The starting design was a 67-residue minibinder that sat against the bacterial sporulation protein YqfC, holding it with one strand and one helix.

Target sequence: MERSGKREGLLEKTAEVFDLPGDVVAGLPRIELTGSRELRMENHKGILSYGGEEIHISGGKLVVKVRGSGLELRSMNASQLLITGVITAVELE

Starting design: GQYIEMPYYNLTDEQVKVFAKVFASFARRSGSMERAREFIESFRRQLEEAGYEDVEEAIEELRRLVQ

Predicted starting complex, target first:
């Protein structure tokens, strides 16, 4: 199916940008809890405090405070992180 | 696989202290001396790439936190 390549490609990219969740487009932090045992965060700005009962993560204009026990960072790259443990609270600055 | 990246420039002394605790946790959980050494080496490499000046002091702190 051949379309006007440049215009079709630009429109598709524009539609993809507008179709994306707002937090992805703006680079806002996205936090996903799976039960009380896992927290995933996208678009983080680094870890501010780290311990087994409390971990603080920057989301830029907000701080995510994770409380619990046995908290452990399982992975982290420039944009995503995963915390496991027994999570009892998640607070936003 | 477990995997961690630090910011690669303008690390503050406070950030380095936080990441020393993070890397120590990975090293302690690794289950082997070889994997623990890999986390320590990763910490060193990332500090060097970030241009942090007190790398050896940070490594000694990490080693103390691991044991």
């Amino acid at each position: 199916m051949e379309r006007s390549g440049k215009r079709e490609g630009l429109l598709e990219k524009t539609a993809e940008v507008f179709d994306l969740p707002g937090d992805v487009v703006a680079g806002l932090p996205r936090i996903e809890l799976t039960g009380s045992r896992e927290l995933r965060m996208e678009n983080h700005k680094g870890i501010l405090s780290y311990g087994g009962e409390e971990i603080h993560i920057s989301g830029g204009k907000l701080v995510v405070k994770v409380r619990g026990s046995g908290l452990e960072l399982r992975s982290m790259n420039a944009s995503q992180l995963l915390i496991t443990g027994v999570i009892t609270a998640v607070e936003l600055e | 696989g477990q995997y961690i990246e630090m910011p690669y420039y303008n690390l503050t002394d406070e950030q380095v202290k936080v990441f020393a605790k993070v890397f120590a946790s990975f090293a302690r959980r690794s289950g082997s001396m070889e994997r623990a050494r890999e986390f320590i080496e990763s910490f060193r490499r990332q500090l060097e790439e970030a241009g942090y000046e007190d790398v050896e002091e940070a490594i000694e702190e990490l080693r103390r936190l691991v044991q």

On the binder's first strand, Tyr3 and Glu5 made backbone hydrogen bonds with the target's Met76, whose side chain was available for nonpolar contact; the binder's Ile4 and Phe19 both rested against that residue. Along the first helix, Val18 met the target's Ile47, Leu48 and Ser49, Val22 and Ser25 its Tyr50, and Phe26 its Leu73 and Arg74, while Arg29 formed a salt bridge with its Glu72. All structures and binding changes here were computed rather than measured, reflecting how a structure prediction model rated each variant's interface. Each design was built on, and compared with, the best so far, called the incumbent.

The first design, E5D/S25Y, was expected to be a much weaker binder than the start. It could not be placed reliably, so its contacts were unknown. Aspartate shortened a strand side chain beside the target's Asn77, and tyrosine put a large ring where serine had hydrogen-bonded to the target's Tyr50. Crowding was plausible, but either mutation could have been responsible.

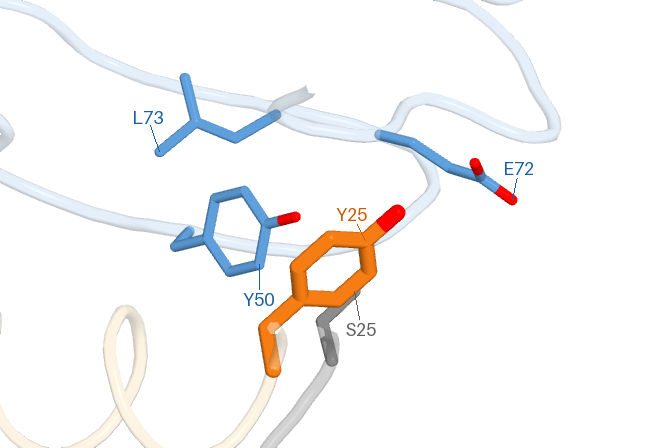
S25Y beside the target's Tyr50, Glu72 and Leu73, with the old side chain gray, the new one orange and target residues blue. Dashes in these pictures mark polar contacts in a single prediction; the discussion ignores those that don't recur across predictions.

I4N/V22I also gave a much weaker predicted binder, with no dependable structure. Ile4 had offered the target's Met76 a nonpolar surface, which asparagine would mimic poorly. Isoleucine added only a carbon beside the target's Tyr50, chemically the milder change, although the pair could not separate the two effects.

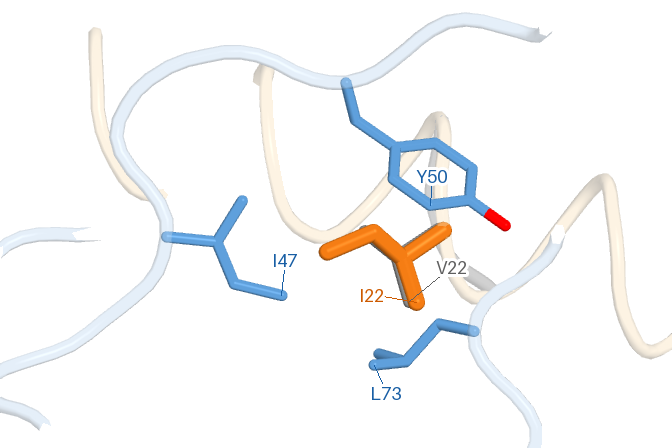
V22I laid onto the earlier design's pose, near the target's Ile47, Tyr50 and Leu73.

With Y3K/K21F, binding was again expected to be far weaker, and the binder's position was uncertain. Lysine could in principle keep Tyr3's backbone bonding, but offered no ring to the target's Asn77. Lys21 had only grazed the target's Tyr50, so its old contacts said little about phenylalanine there.

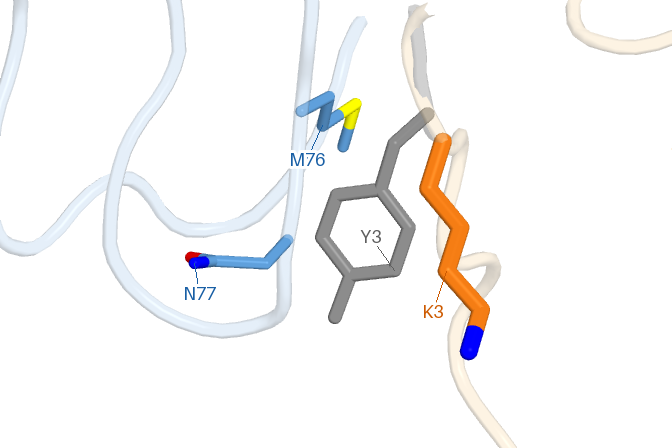
Y3K overlaid on the earlier pose, with the target's Met76 and Asn77.

Q2E/I4V was expected to be a much stronger binder and became the incumbent. Gln2, in the loop before the strand, had hardly reached the target's Arg74, whereas Glu2 lay against it in a salt bridge. Val4 kept a nonpolar contact with the target's Met76, and Tyr3 gained one with its Ser75. Meanwhile, Glu5 lost a hydrogen bond to the target's Ala78 backbone, and Val18 left its Leu48 and Ser49. Charge pairing, a better-seated strand or both may have outweighed those losses.

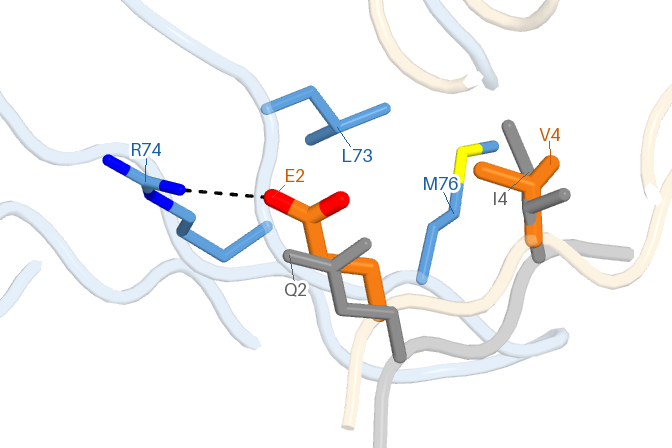
Q2E/I4V with the target's Leu73, Arg74 and Met76.

Against this incumbent, K21Y/R29K was predicted to bind far more weakly. No trustworthy arrangement emerged. Lysine kept the charge that Arg29 had paired with the target's Glu72, but lacked arginine's reach and broad hydrogen-bonding tip. That may have mattered, as may the new ring near the target's Tyr50.

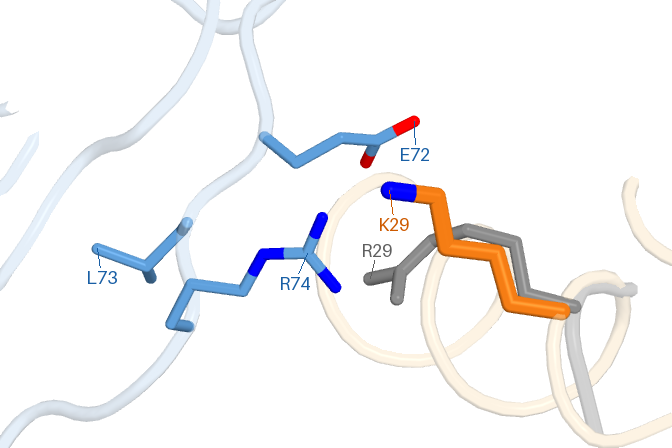
R29K placed on the earlier pose, beside the target's Glu72, Leu73 and Arg74.

E2K/R29E reversed two charges and was expected to make a much weaker binder. Lys2 gave up the salt bridge with the target's Arg74 for one with its Glu72. Glu29 now faced that same glutamate with a like charge, and the binder lost both Ser25's hydrogen bond to it and Tyr3's packing against the target's Met76. Repulsion at position 29 was a likely contributor.

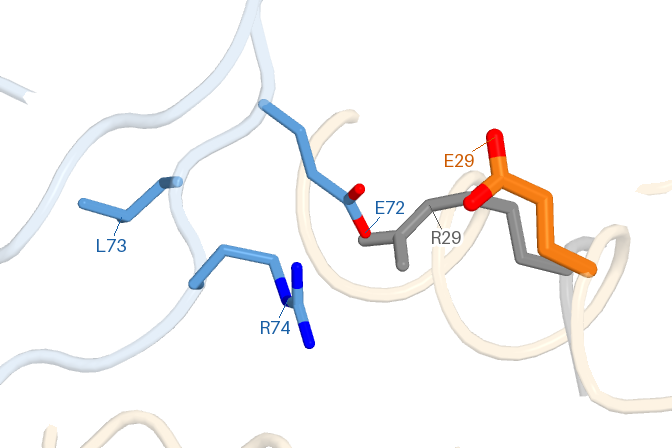
R29E near the target's Glu72, Leu73 and Arg74.

The prediction for V4Y/F26R was a much weaker binder. Where Val4 had touched the target's Met76, Tyr4 lay along its Leu73, Arg74 and Ser75, hydrogen-bonding to the Leu73 backbone, and Tyr3 also stopped resting on Met76. Arg26 gained a salt bridge with the target's Glu72, but abandoned Leu73 and brought positive charge close to Arg74. The new polar contacts apparently could not make up for the disturbed nonpolar ones.

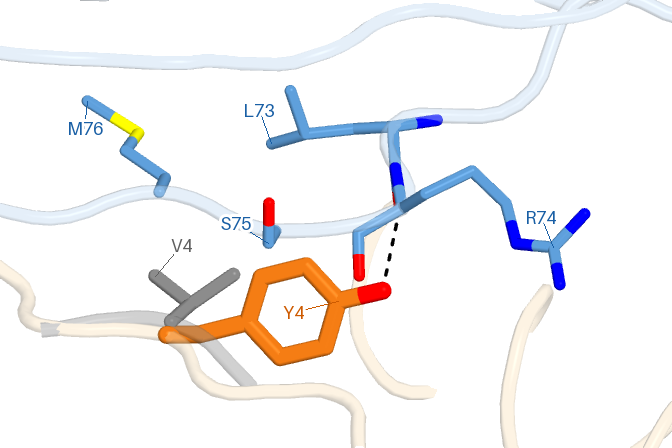
V4Y with the target's Leu73, Arg74, Ser75 and Met76.

E5N/S25N was likewise expected to bind far more weakly, and its modelled complex was too uncertain to read. In the incumbent, Glu5 lay against the target's Asn77 and Ser25 hydrogen-bonded to its Glu72. Asparagine is generally a poor former of both strands and helices, so either site might have suffered.

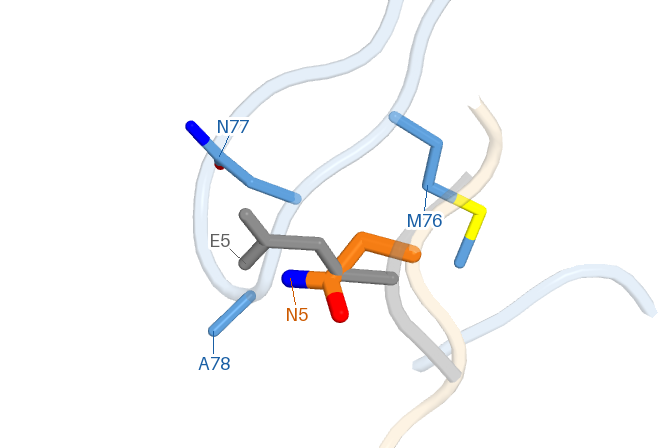
E5N laid onto the earlier pose, near the target's Met76, Asn77 and Ala78.

Y3L/V18I was expected to bind about as well as the incumbent, which stayed. Leu3 kept the backbone bond with the target's Met76, but lost the one with its Arg74 along with tyrosine's packing, and Glu2 also let go of Arg74. The larger Ile18 reached the target's Leu48 as well as Ile47. Either that gain offset the losses, or the lost contacts mattered little.

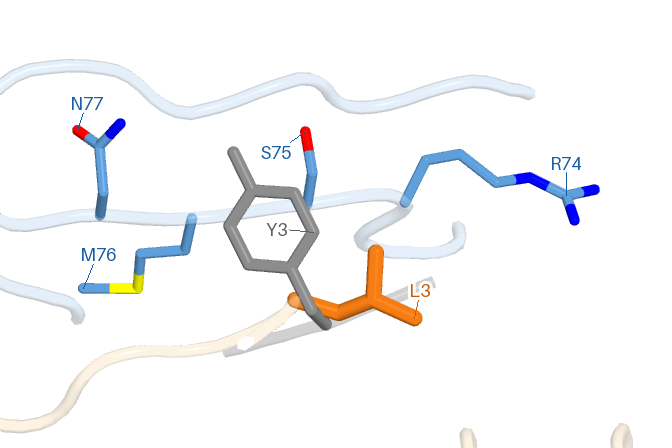
Y3L beside the target's Arg74, Ser75, Met76 and Asn77.

V22I/S25D gave a stronger predicted binder, and both mutations were carried forward. Ile22 retained valine's contacts with the target's Tyr50 and Leu73 and extended to its Ile47. Asp25 leaned on and hydrogen-bonded to that Tyr50, replacing serine's bond to the target's Glu72 with a nearby like charge. Arg29's salt bridge disappeared, as did Glu2's packing on the target's Arg74 and Val4's on its Met76. Fuller coverage of the patch around Tyr50 may have repaid these costs, though neither mutation could be credited alone.

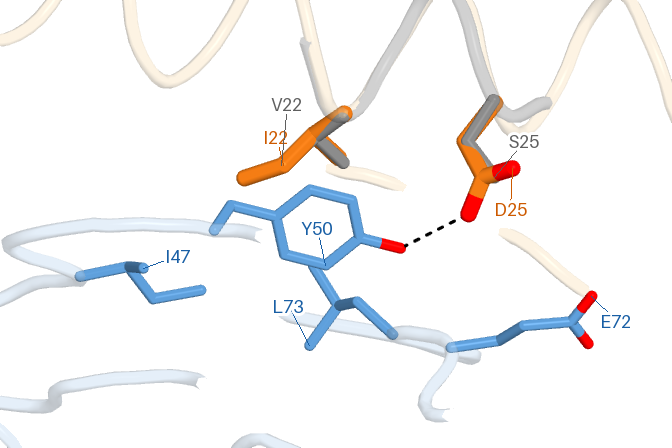
V22I/S25D among the target's Ile47, Tyr50, Glu72 and Leu73.

Y8M/F19Y was expected to be a stronger binder still and took over as incumbent. Loop position 8 made no lasting target contact before or after. Tyr19 preserved phenylalanine's contact with the target's Met76, while also touching its Ile47 and hydrogen-bonding to that residue's backbone. Val18 regained the target's Leu48 and Ser49. Tyrosine's added hydroxyl was the more direct explanation, but an indirect effect of Met8 remained possible.

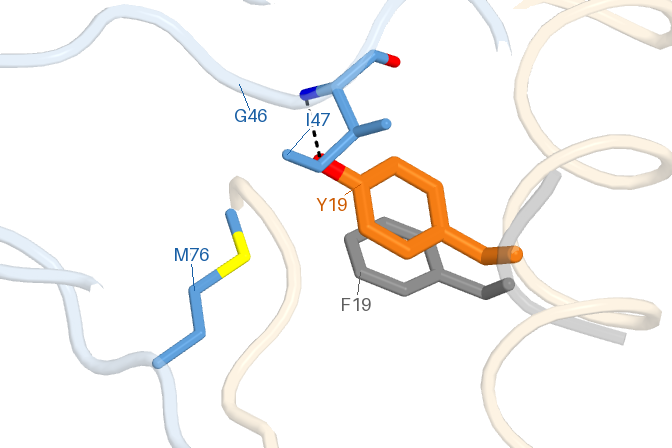
F19Y with the target's Gly46, Ile47 and Met76.

E49R/E53K left expected binding about the same and was not kept. The binder's Glu49, on its second helix, and Glu53, in a loop, had no persistent contact with the target, and neither did their replacements. Even charge reversal seemed to matter little at these outlying sites.

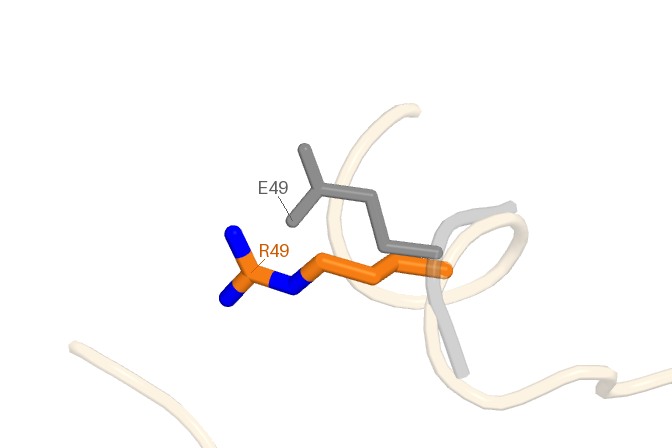
E49R, with no target residue close enough to be drawn.

R28K/S30A was predicted to be neither a stronger nor a weaker binder, so the incumbent stood. These first-helix positions stayed clear of the target with old or new side chains. Between them, Arg29 recovered its salt bridge with the target's Glu72, without evident benefit.

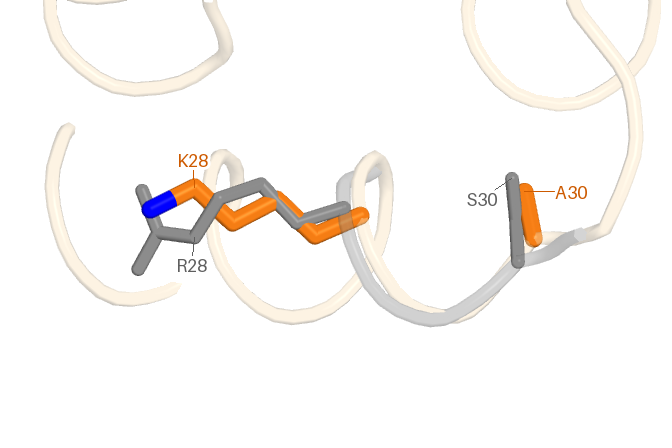
R28K/S30A, with no target residue near enough to show.

I22E/D25Q was expected to be a far weaker binder and had no reliable placement. Glutamate put a charge where Ile22 had nestled among the target's Ile47, Tyr50 and Leu73, and burying an unpaired charge is usually costly. Glutamine may also have upset the hydrogen bond that Asp25 made to that tyrosine.

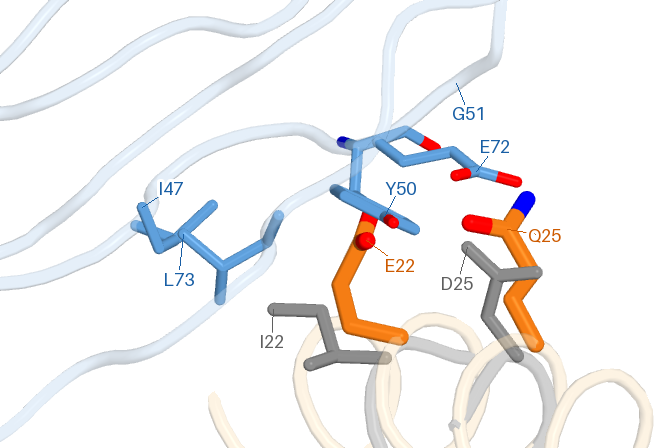
I22E/D25Q overlaid on the earlier pose, near the target's Ile47, Tyr50, Glu72 and Leu73.

For E2K/Y3Q, expected binding was essentially unchanged, and the mutations were not retained. Lys2 lost the salt bridge with the target's Arg74. Gln3 kept the backbone bond to the target's Met76 and the contact with its Ser75, and hydrogen-bonded to its Arg74 backbone, while Arg29 again paired with its Glu72. Glu2 thus looked dispensable here, suggesting that R29E had been the more damaging half of E2K/R29E.

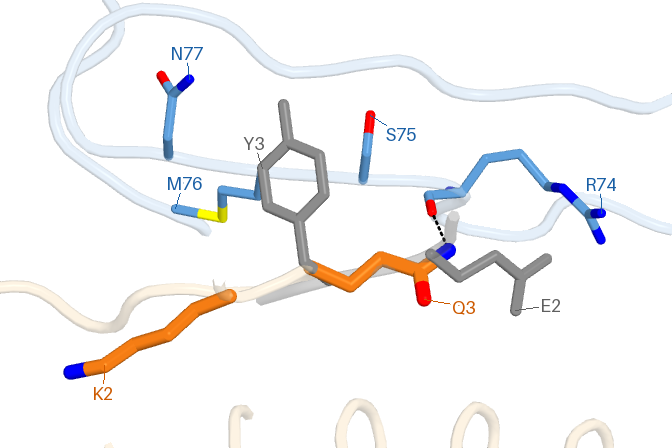
E2K/Y3Q beside the target's Arg74, Ser75, Met76 and Asn77.

Y3F/E5Y yielded a weaker predicted binder. Phe3 only brushed the target's Ser75, Met76 and Asn77, where tyrosine had sat closely and made a backbone bond. Tyr5 kept its own backbone bond and touched the target's Ala78 as well as Asn77. The strand seemed to have loosened at position 3, whether through the missing hydroxyl or the added bulk at position 5.

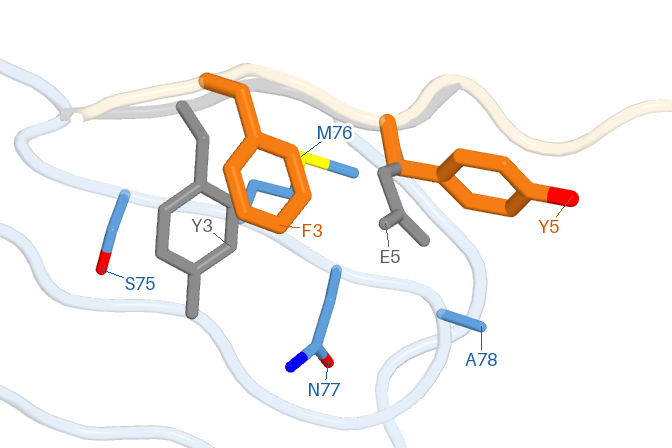
Y3F/E5Y along the target's Ser75, Met76, Asn77 and Ala78.

E2V/R29S was expected to bind much more weakly. Val2 could not form a salt bridge with the target's Arg74, and the short Ser29 lost arginine's contact with its Glu72 and hydrogen bond to its Leu73 backbone. Tyr3's packing on the target's Ser75 and Met76 went too, although Glu5 regained its bond to Ala78 there. Since losing Glu2 had been tolerated once, losing Arg29 was the likelier cause.

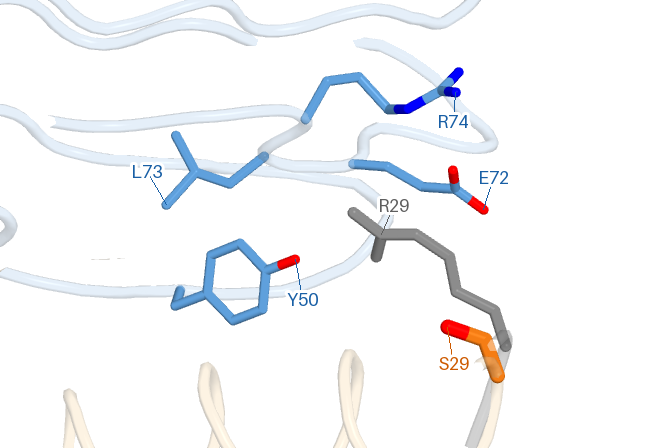
R29S with the target's Tyr50, Glu72, Leu73 and Arg74.

D25Y/R29H also came out as a much weaker predicted binder, and where it sat was unclear. Tyrosine may have crowded the target's Tyr50, while histidine was probably too short to copy Arg29's bond to the target's Leu73 backbone. Both ideas fitted earlier designs, but neither was tested alone.

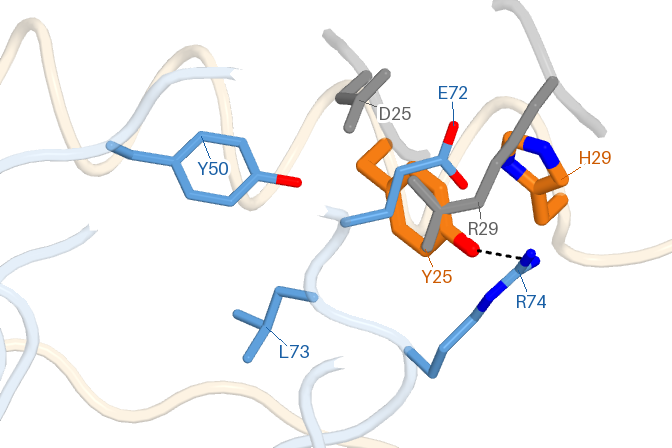
D25Y/R29H near the target's Tyr50, Glu72, Leu73 and Arg74.

With V4T/F26L, the design was expected to be a far weaker binder. Leu26 scarcely reached the target's Leu73, where phenylalanine had covered both it and Arg74, and the binder shifted. Thr4 hydrogen-bonded to the target's Met76 backbone, and the binder's Met6, Gln15 and Arg29 gained interactions with the target's Met76, Ile47 and Glu72, respectively. However, Tyr3 lost its hold on Met76 and Glu2 its salt bridge. The ring at position 26 may have helped keep the binder aligned.

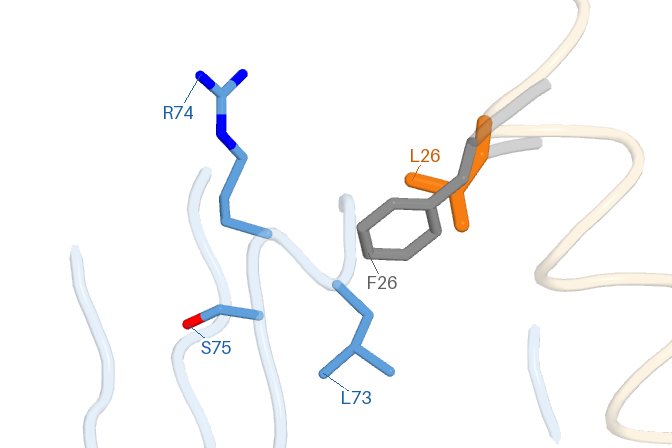
F26L beside the target's Leu73, Arg74 and Ser75.

The best design overall carried Q2E/I4V/Y8M/F19Y/V22I/S25D. Its interface was confidently predicted, and it was expected to be a much stronger binder than the start.

Final design: GEYVEMPMYNLTDEQVKVYAKIFADFARRSGSMERAREFIESFRRQLEEAGYEDVEEAIEELRRLVQ

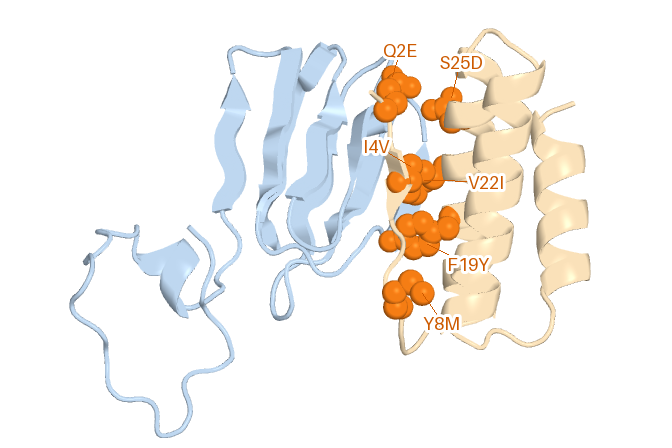
The whole final complex, with the target pale blue, the binder pale orange and side chains that differ from the start as orange spheres.

Taken together, the predictions favored a binder that paired a strand with the target's Met76 backbone and laid a helix across the neighboring nonpolar surface. Because mutations came in pairs, the preferences at single positions remained inferences. On the binder's strand, Tyr3 and Glu5 supplied the pairing, and leucine or glutamine was tolerated at position 3 in designs that preserved it. Position 4 did best with a small nonpolar valine. Glu2 suited the target's Arg74 but was replaceable.

On the helix, the predictions favored valine or isoleucine at position 18, Tyr19 to reach the target's Ile47 backbone, and Ile22 to fill the space among its Ile47, Tyr50 and Leu73. They also favored Asp25 as a compact hydrogen-bond partner for that Tyr50, the aromatic Phe26 over the target's Leu73 and Arg74, and Arg29, whose reach to the Leu73 backbone may have counted for more than its intermittent salt bridge. They disfavored designs with polar or bulky residues at position 4, a charge at 22, tyrosine or an amide side chain at 25, or any of the replacements tried for Glu5, Lys21, Phe26 and Arg29.